# Minibinder design review: a deazaflavin-dependent oxidoreductase

The binder covers a surface where strands bearing tryptophan, valine and leucine run beside a cluster of arginines. The target is a nitroreductase family deazaflavin-dependent oxidoreductase from Nitrososphaerota, and the binder is a 72-residue helical minibinder. Every structure and binding outcome here is computed rather than measured.

Target: MKFKAVLETKGRDTGKMHRVWLLAVKYEGKLYFSRRNTNSDWLKNAQKNPDVRIEFGGQSFAGRASLVSDDSLCKKISQLKYDDEKRANEPRVVLEVDYN

Starting binder: QSSYEEFLDVLSSYIGESAARRLMRRLKGERLSKRERKEILDEYLEEYGITDDDAEEILINFEFAFPGEEEQ

Backbone model:
């Protein structure tokens, strides 16, 4: 299941909270965010300070972020995110947010 | 407004704060159609070589900052 959500991370240089709309994938009770490379503020921020917040469906949740190291899970998330077979099979860095 | 700030932050991460603020001023200036704003944004994306997932991220945040006629 994919949908747009806000990911809120603490800025690693400024300490300010950064909010960004991203395409999220919900899978087995957790949220996943992905991109092709690591050169983004939200990914770097979440790695530095893994205590994040997510917002969707009019609700806000505290969450704990971590990089997914399991290549098969990363591929599964990309397949759930993209209908296009080429994009679904491209390697991506995947951030897992456990928000229960 | 928080949607503008979110969009500005995303732009800044790709094109730098100065260029992002200039683009934001152009997009917020007079009343522009959604199409006109999109054309301006696309001009910047092309200039900075922003494609793929990076462009997707920017476009999602652009849509929330400048929803156009989605409001009833």
């Amino acid at each position: 299941m994919k949908f747009k959500a806000v990911l809120e991370t603490k800025g690693r240089d400024t300490g300010k909270m950064h909010r960004v709309w991203l395409l999220a994938v919900k899978y087995e009770g957790k949220l996943y965010f992905s991109r092709r490379n690591t050169n983004s503020d939200w990914l770097k921020n979440a790695q530095k300070n893994p205590d994040v917040r997510i917002e969707f469906g009019g609700q806000s949740f505290a969450g704990r972020a971590s990089l997914v190291s399991d290549d098969s899970l990363c591929k599964k998330i990309s397949q759930l995110k993209y209908d296009d077979e080429k994009r679904a099979n491209e390697p991506r860095v995947v951030l897992e947010v456990d928000y229960n | 407004q928080s949607s503008y700030e979110e969009f500005l932050d995303v732009l800044s991460s790709y094109i730098g704060e100065s260029a992002a603020r200039r683009l934001m001023r152009r997009l917020k200036g007079e009343r522009l159609s959604k199409r006109e704003r999109k054309e301006i944004l696309d001009e910047y994306l092309e200039e900075y070589g922003i494609t793929d997932d990076d462009a997707e991220e920017i476009l999602i945040n652009f849509e929330f900052a400048f929803p156009g006629e989605e409001e009833q």

At the start, the binder's helix 1 lies against target Arg19, Val20 and Trp21. Helix 4 presents acidic side chains to target Arg35, Arg87 and Arg92, then hydrophobic ones to the area around Trp21. Each trial mutates the running best, initially this design.

## 1. V10I and I60V

Per the model, V10I with I60V probably impairs recognition of the target severely. Binder Val10 in helix 1 originally rests on target Val20, and Ile60 in helix 4 on target Lys4, Trp21, Leu22 and Leu23. The variant cannot be placed reliably, so its contacts offer no explanation.

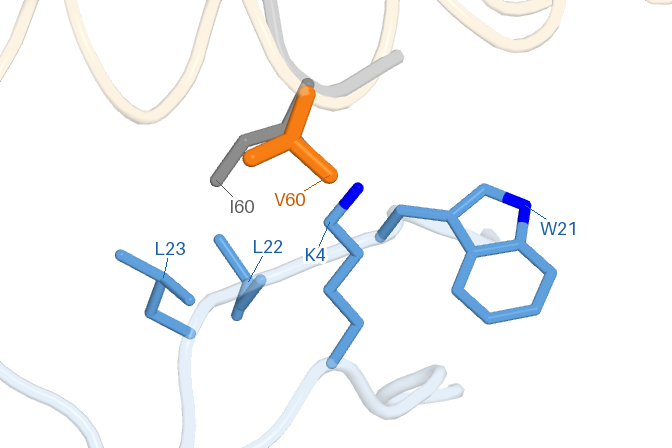
I60V beside target Lys4, Trp21, Leu22 and Leu23, with the old side chain gray, the new one orange and target residues blue. Only one of the repeated predictions is pictured each time, with dashes for its possible hydrogen bonds; only those that persist from model to model count as bonds in the text.

## 2. D54E

With D54E in place, predicted binding is much weaker than for the running best. Binder Asp54 in helix 4 forms a salt bridge with target Arg35, whereas the variant has no dependable pose. Glutamate keeps the charge but adds a methylene, suggesting that reach matters here.

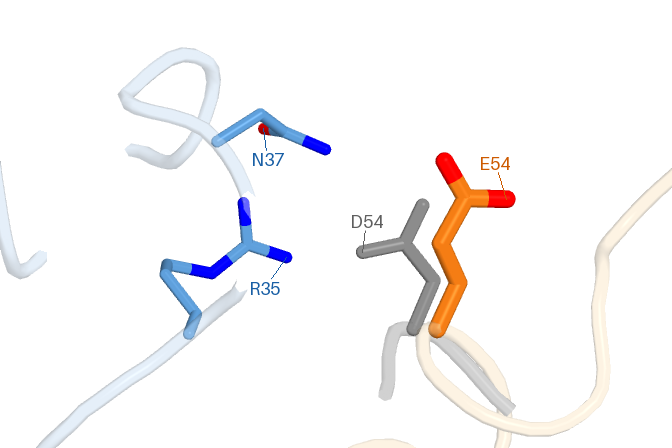
D54E laid onto the earlier pose, near target Arg35 and Asn37.

## 3. D54Y

The D54Y variant is predicted to bind far worse. Again no trustworthy placement emerges. A bulky, neutral tyrosine presumably cannot replace aspartate's charge pairing with target Arg35.

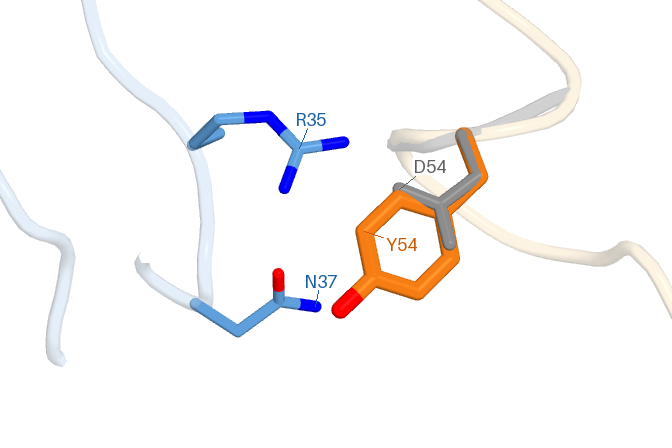
D54Y laid onto the earlier pose, beside target Arg35 and Asn37.

## 4. D53S and F64Y

D53S with F64Y is expected to weaken binding. In helix 4, Asp53 engages target Arg35, Arg36 and Tyr82 and pairs with Arg87 and Arg92. The binder shifts, and Ser53 instead meets target Lys2, Lys81 and Tyr82. Tyr64 keeps phenylalanine's contact with target Trp21 but loses Lys4. Removing an acid from this basic patch may drive the shift, though neither mutation is isolated.

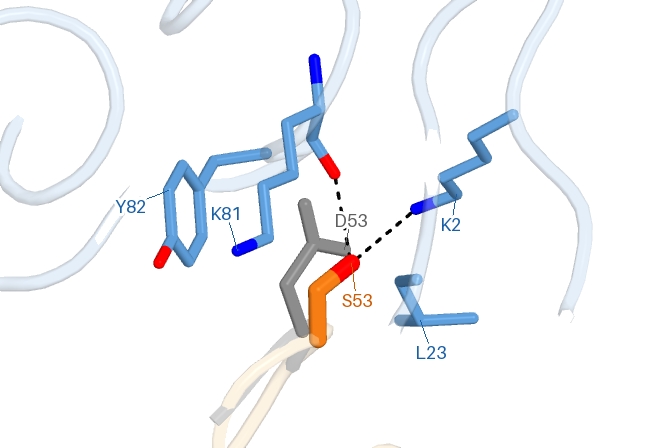
D53S with target Lys2, Leu23, Lys81 and Tyr82, the old binder laid onto the new pose.

## 5. I60V

My read on I60V alone is a probable loss in predicted affinity. Valine still touches target Lys4 and Trp21 but no longer reaches Leu22 or Leu23, and binder Asp52 loses its salt bridge to target Arg87. The shorter side chain seems to leave this design's hydrophobic contact underfilled.

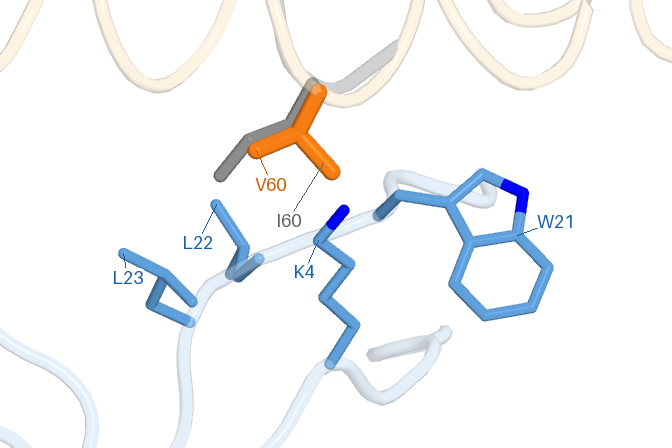
I60V against target Lys4, Trp21, Leu22 and Leu23.

## 6. F64M

In the F64M variant, modelled recognition of the target is better. Phenylalanine lies against target Lys4 and Trp21, methionine against Trp21 alone. Binder Glu57 gains packing with target Trp42, while binder Asp52 loses both an attraction to target Arg87 and a repulsion from Glu90. A flexible side chain may let helix 4 settle more comfortably. F64M is carried forward.

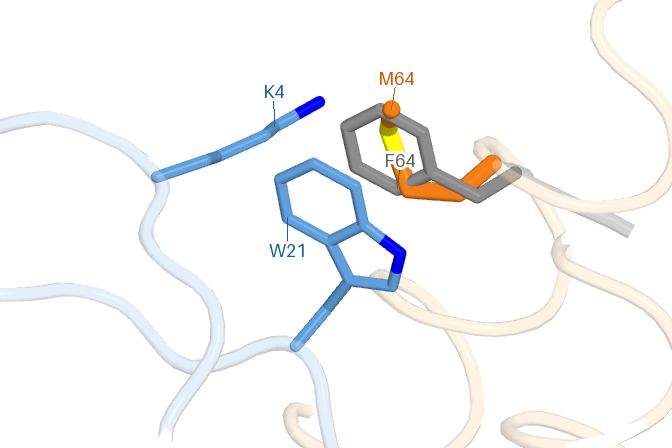
F64M beside target Lys4 and Trp21.

## 7. S13E

Per the model, S13E probably impairs recognition greatly. Ser13 in helix 1 only grazes target Asp41. The variant docks differently, with Glu13 meeting target Arg35, Arg36, Tyr82 and Arg92. In this background, the new acid may compete for the patch that binder Asp53 occupies in the running best.

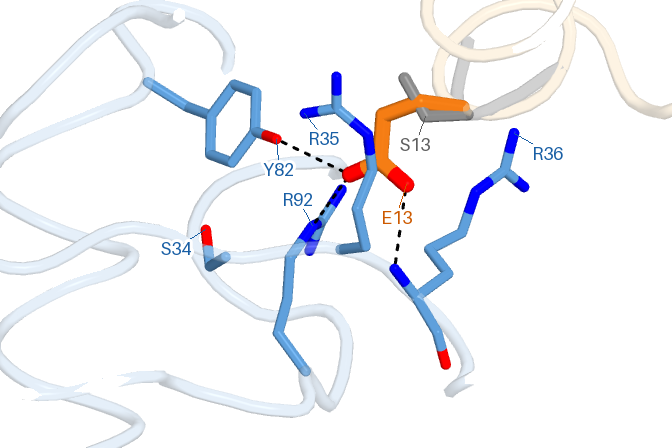
S13E with target Arg35, Arg36, Tyr82 and Arg92, the old binder laid onto the new pose.

## 8. G29D

With G29D in place, computed binding is about the same as for the running best. This binder loop position makes no lasting target contact as either residue, which probably explains the indifference. The mutation is not kept.

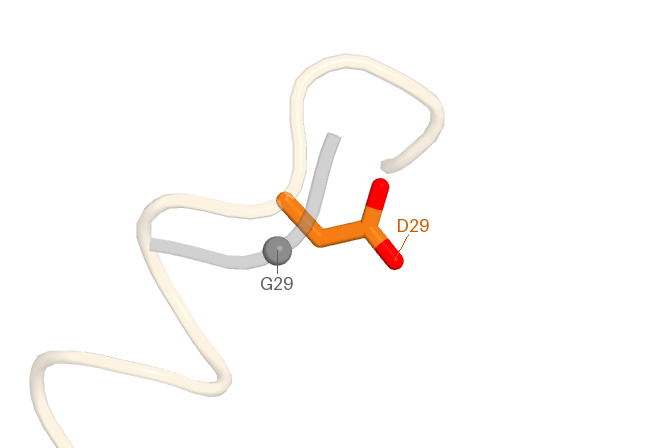
G29D, with no target residue close enough to draw.

## 9. E6I and I15F

The variant with E6I and I15F, both in helix 1, is predicted to bind far better. Binder Glu6 lies against target Arg19 and Trp21 and pairs with the arginine's charge. Ile6 gives up that salt bridge, keeps both neighbours and adds target Val20. Burying nonpolar surface may be worth more than an ion pair that competes with water.

Binder position 15 has no persistent target contact before or after, but phenylalanine could act through the fold, so the credit belongs to the pair. Both join F64M in the running best.

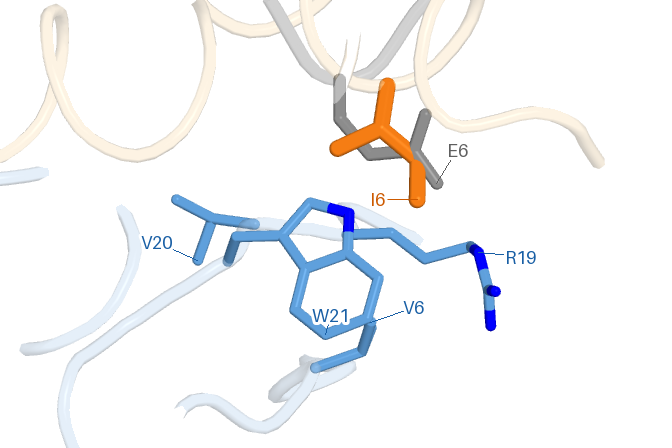
E6I among target Val6, Arg19, Val20 and Trp21.

## 10. D53M

D53M is expected to weaken binding sharply. Binder Asp53 nestles against target Arg35 and Arg36 and hydrogen-bonds to the Arg36 backbone, whereas methionine scarcely reaches Arg36. The pose shifts, and binder Asp52 loses its salt bridge to that arginine. The carboxylate probably helps anchor this end of helix 4.

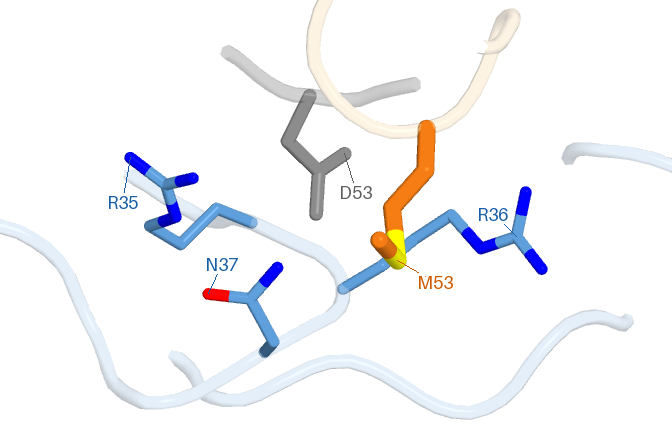
D53M near target Arg35, Arg36 and Asn37.

## 11. Q1R and E57Y

My read on Q1R with E57Y is that predicted affinity probably falls. At the binder's N-terminus, Gln1 hydrogen-bonds to target Arg19, which Arg1 merely brushes. In helix 4, Tyr57 lies against target Val20, Leu22, Arg35 and Trp42 but lacks glutamate's salt bridge to Arg35 and hydrogen bond to Trp42. Extra packing may not repay the lost polar bonds, although either mutation could be responsible.

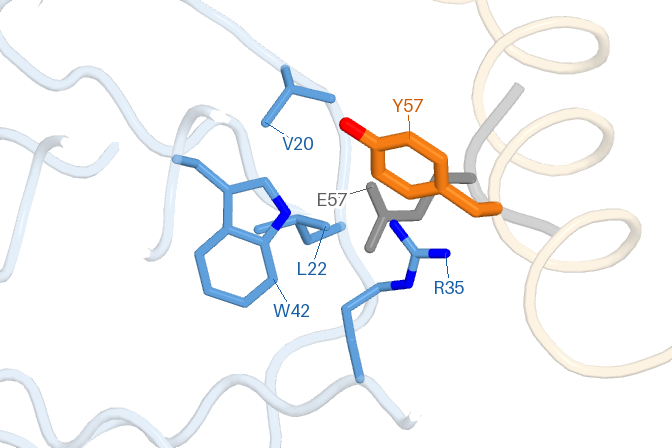
E57Y among target Val20, Leu22, Arg35 and Trp42.

## 12. S3W

In the S3W variant, computed recognition is poorer. Ser3 in helix 1 hydrogen-bonds to target Trp21, while tryptophan leans against it instead. Binder Glu57 also trades packing with target Trp42 for Val20. The large ring may nudge the interface out of its preferred fit.

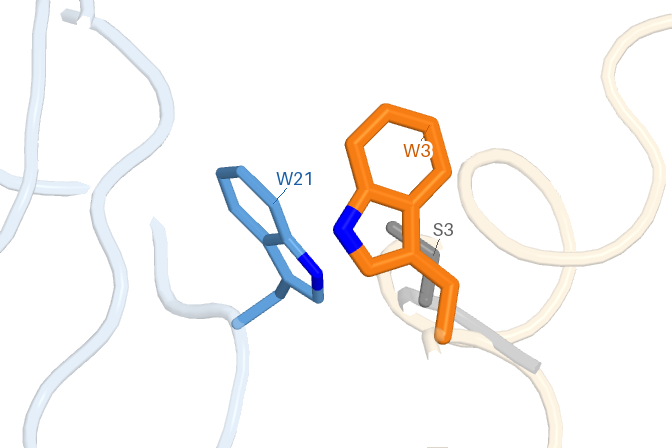
S3W beside target Trp21.

## 13. D54E and E57P

Per the model, D54E with E57P probably damages recognition heavily. Both binder positions lose their salt bridges to target Arg35. Glu54 only skims target Arg35 and Asn37, and Pro57 touches Arg35 while abandoning target Leu22 and Trp42. Proline may also distort helix 4, but D54E alone already fares badly in trial 2, so their shares are unclear.

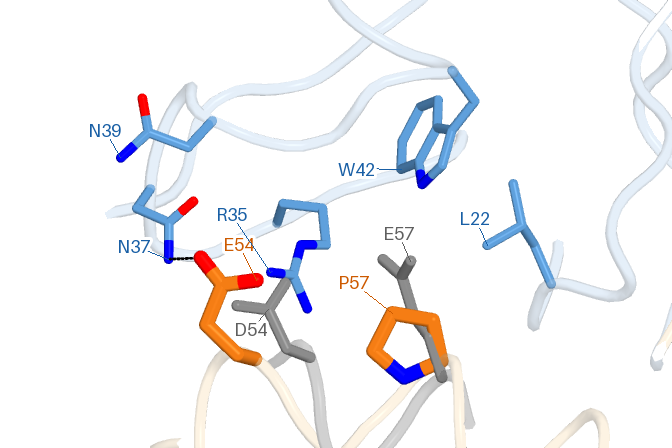
E57P and D54E with target Leu22, Arg35, Asn37, Asn39 and Trp42.

## 14. S13E and I60V

With S13E and I60V in place, predicted binding roughly matches the running best. Unlike the grazing serine, binder Glu13 sits against target Asp41, despite their like charges. Val60 retains isoleucine's contacts with target Lys4 and Trp21 and adds Leu22.

Each mutation is unfavorable alone in an earlier design. Perhaps E6I and I15F now steady the pose, and Ile60 here has no contact with target Leu23 to lose, but compensation within the pair is also possible. Neither is kept.

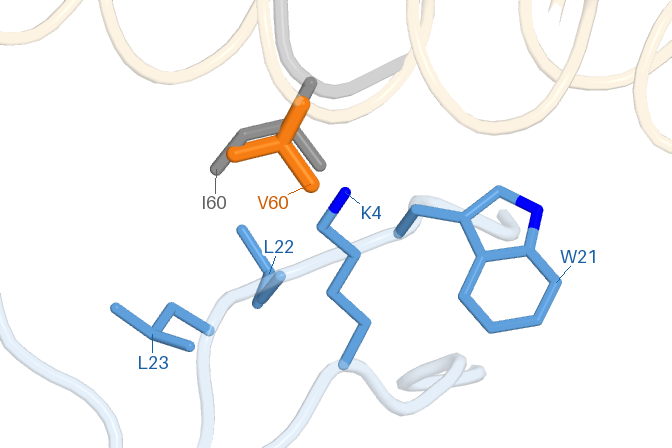
I60V near target Lys4, Trp21, Leu22 and Leu23.

## 15. D53R and I60L

The variant with D53R and I60L is modelled to bind worse. Binder Arg53 loses aspartate's hydrogen bond to the backbone of target Arg36 and brings a positive charge beside it. Leu60 keeps target Lys4 and Trp21 and adds Leu22, while binder Glu63 loses its salt bridge to Lys4. Repulsion is a plausible cause, though the two mutations are not separated.

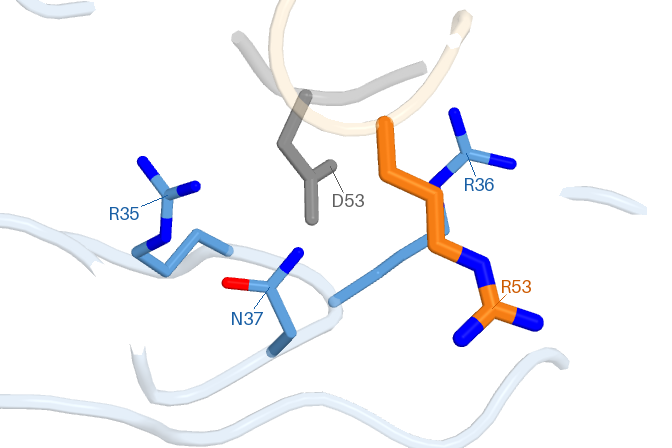
D53R beside target Arg35, Arg36 and Asn37.

## 16. S3A

S3A is expected to leave binding about as it is. Alanine loses serine's hydrogen bond to target Trp21 and hardly contacts that residue. The bond therefore seems dispensable, pointing to bulk as the trouble with S3W. The running best keeps Ser3.

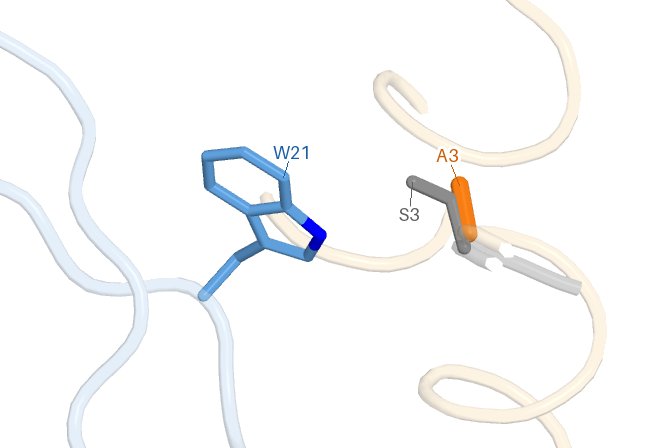
S3A beside target Trp21.

## The resulting design

The best design overall comes from trial 9 and carries E6I, I15F and F64M. It is predicted to bind far better than the start, with a confidently modelled interface.

Final binder: QSSYEIFLDVLSSYFGESAARRLMRRLKGERLSKRERKEILDEYLEEYGITDDDAEEILINFEMAFPGEEEQ

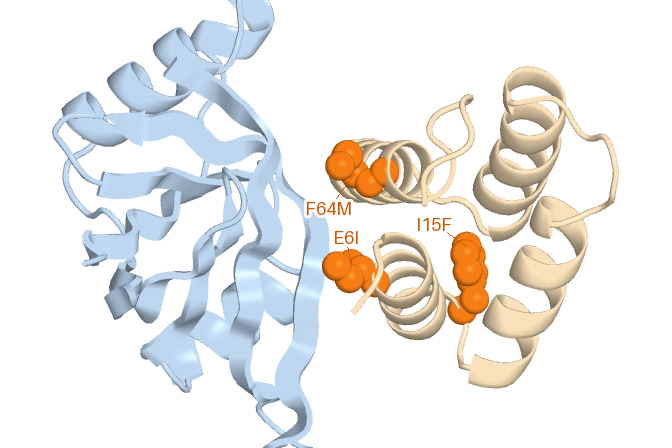
The final complex, with the target pale blue, the binder pale orange and side chains that differ from the start as orange spheres.

## What this target wants

The predictions favor acids facing the target's arginines: binder Asp52 and Asp53 at Arg36, Asp54 and Glu57 at Arg35, and Glu56 at Arg87. The evidence is clearest for Asp53 and for Asp54, where even glutamate is disfavored. Binder Glu57 also hydrogen-bonds to target Trp42.

Around target Val20 and Trp21, they favor moderately sized hydrophobic side chains: binder Ile6 (tested only with Phe15), Val10, Ile60 and Met64. Binder Asn61 bonds to the target's Trp21 backbone and Glu63 pairs with target Lys4, though both, like Asp52 and Glu56, are untested by mutation.

The predictions argue against removing the acids at binder positions 53, 54 and probably 57, and against a bulky residue at position 3. S13E and I60V are tolerated only together in a later design and bring no predicted gain, so serine and isoleucine remain the safer choices.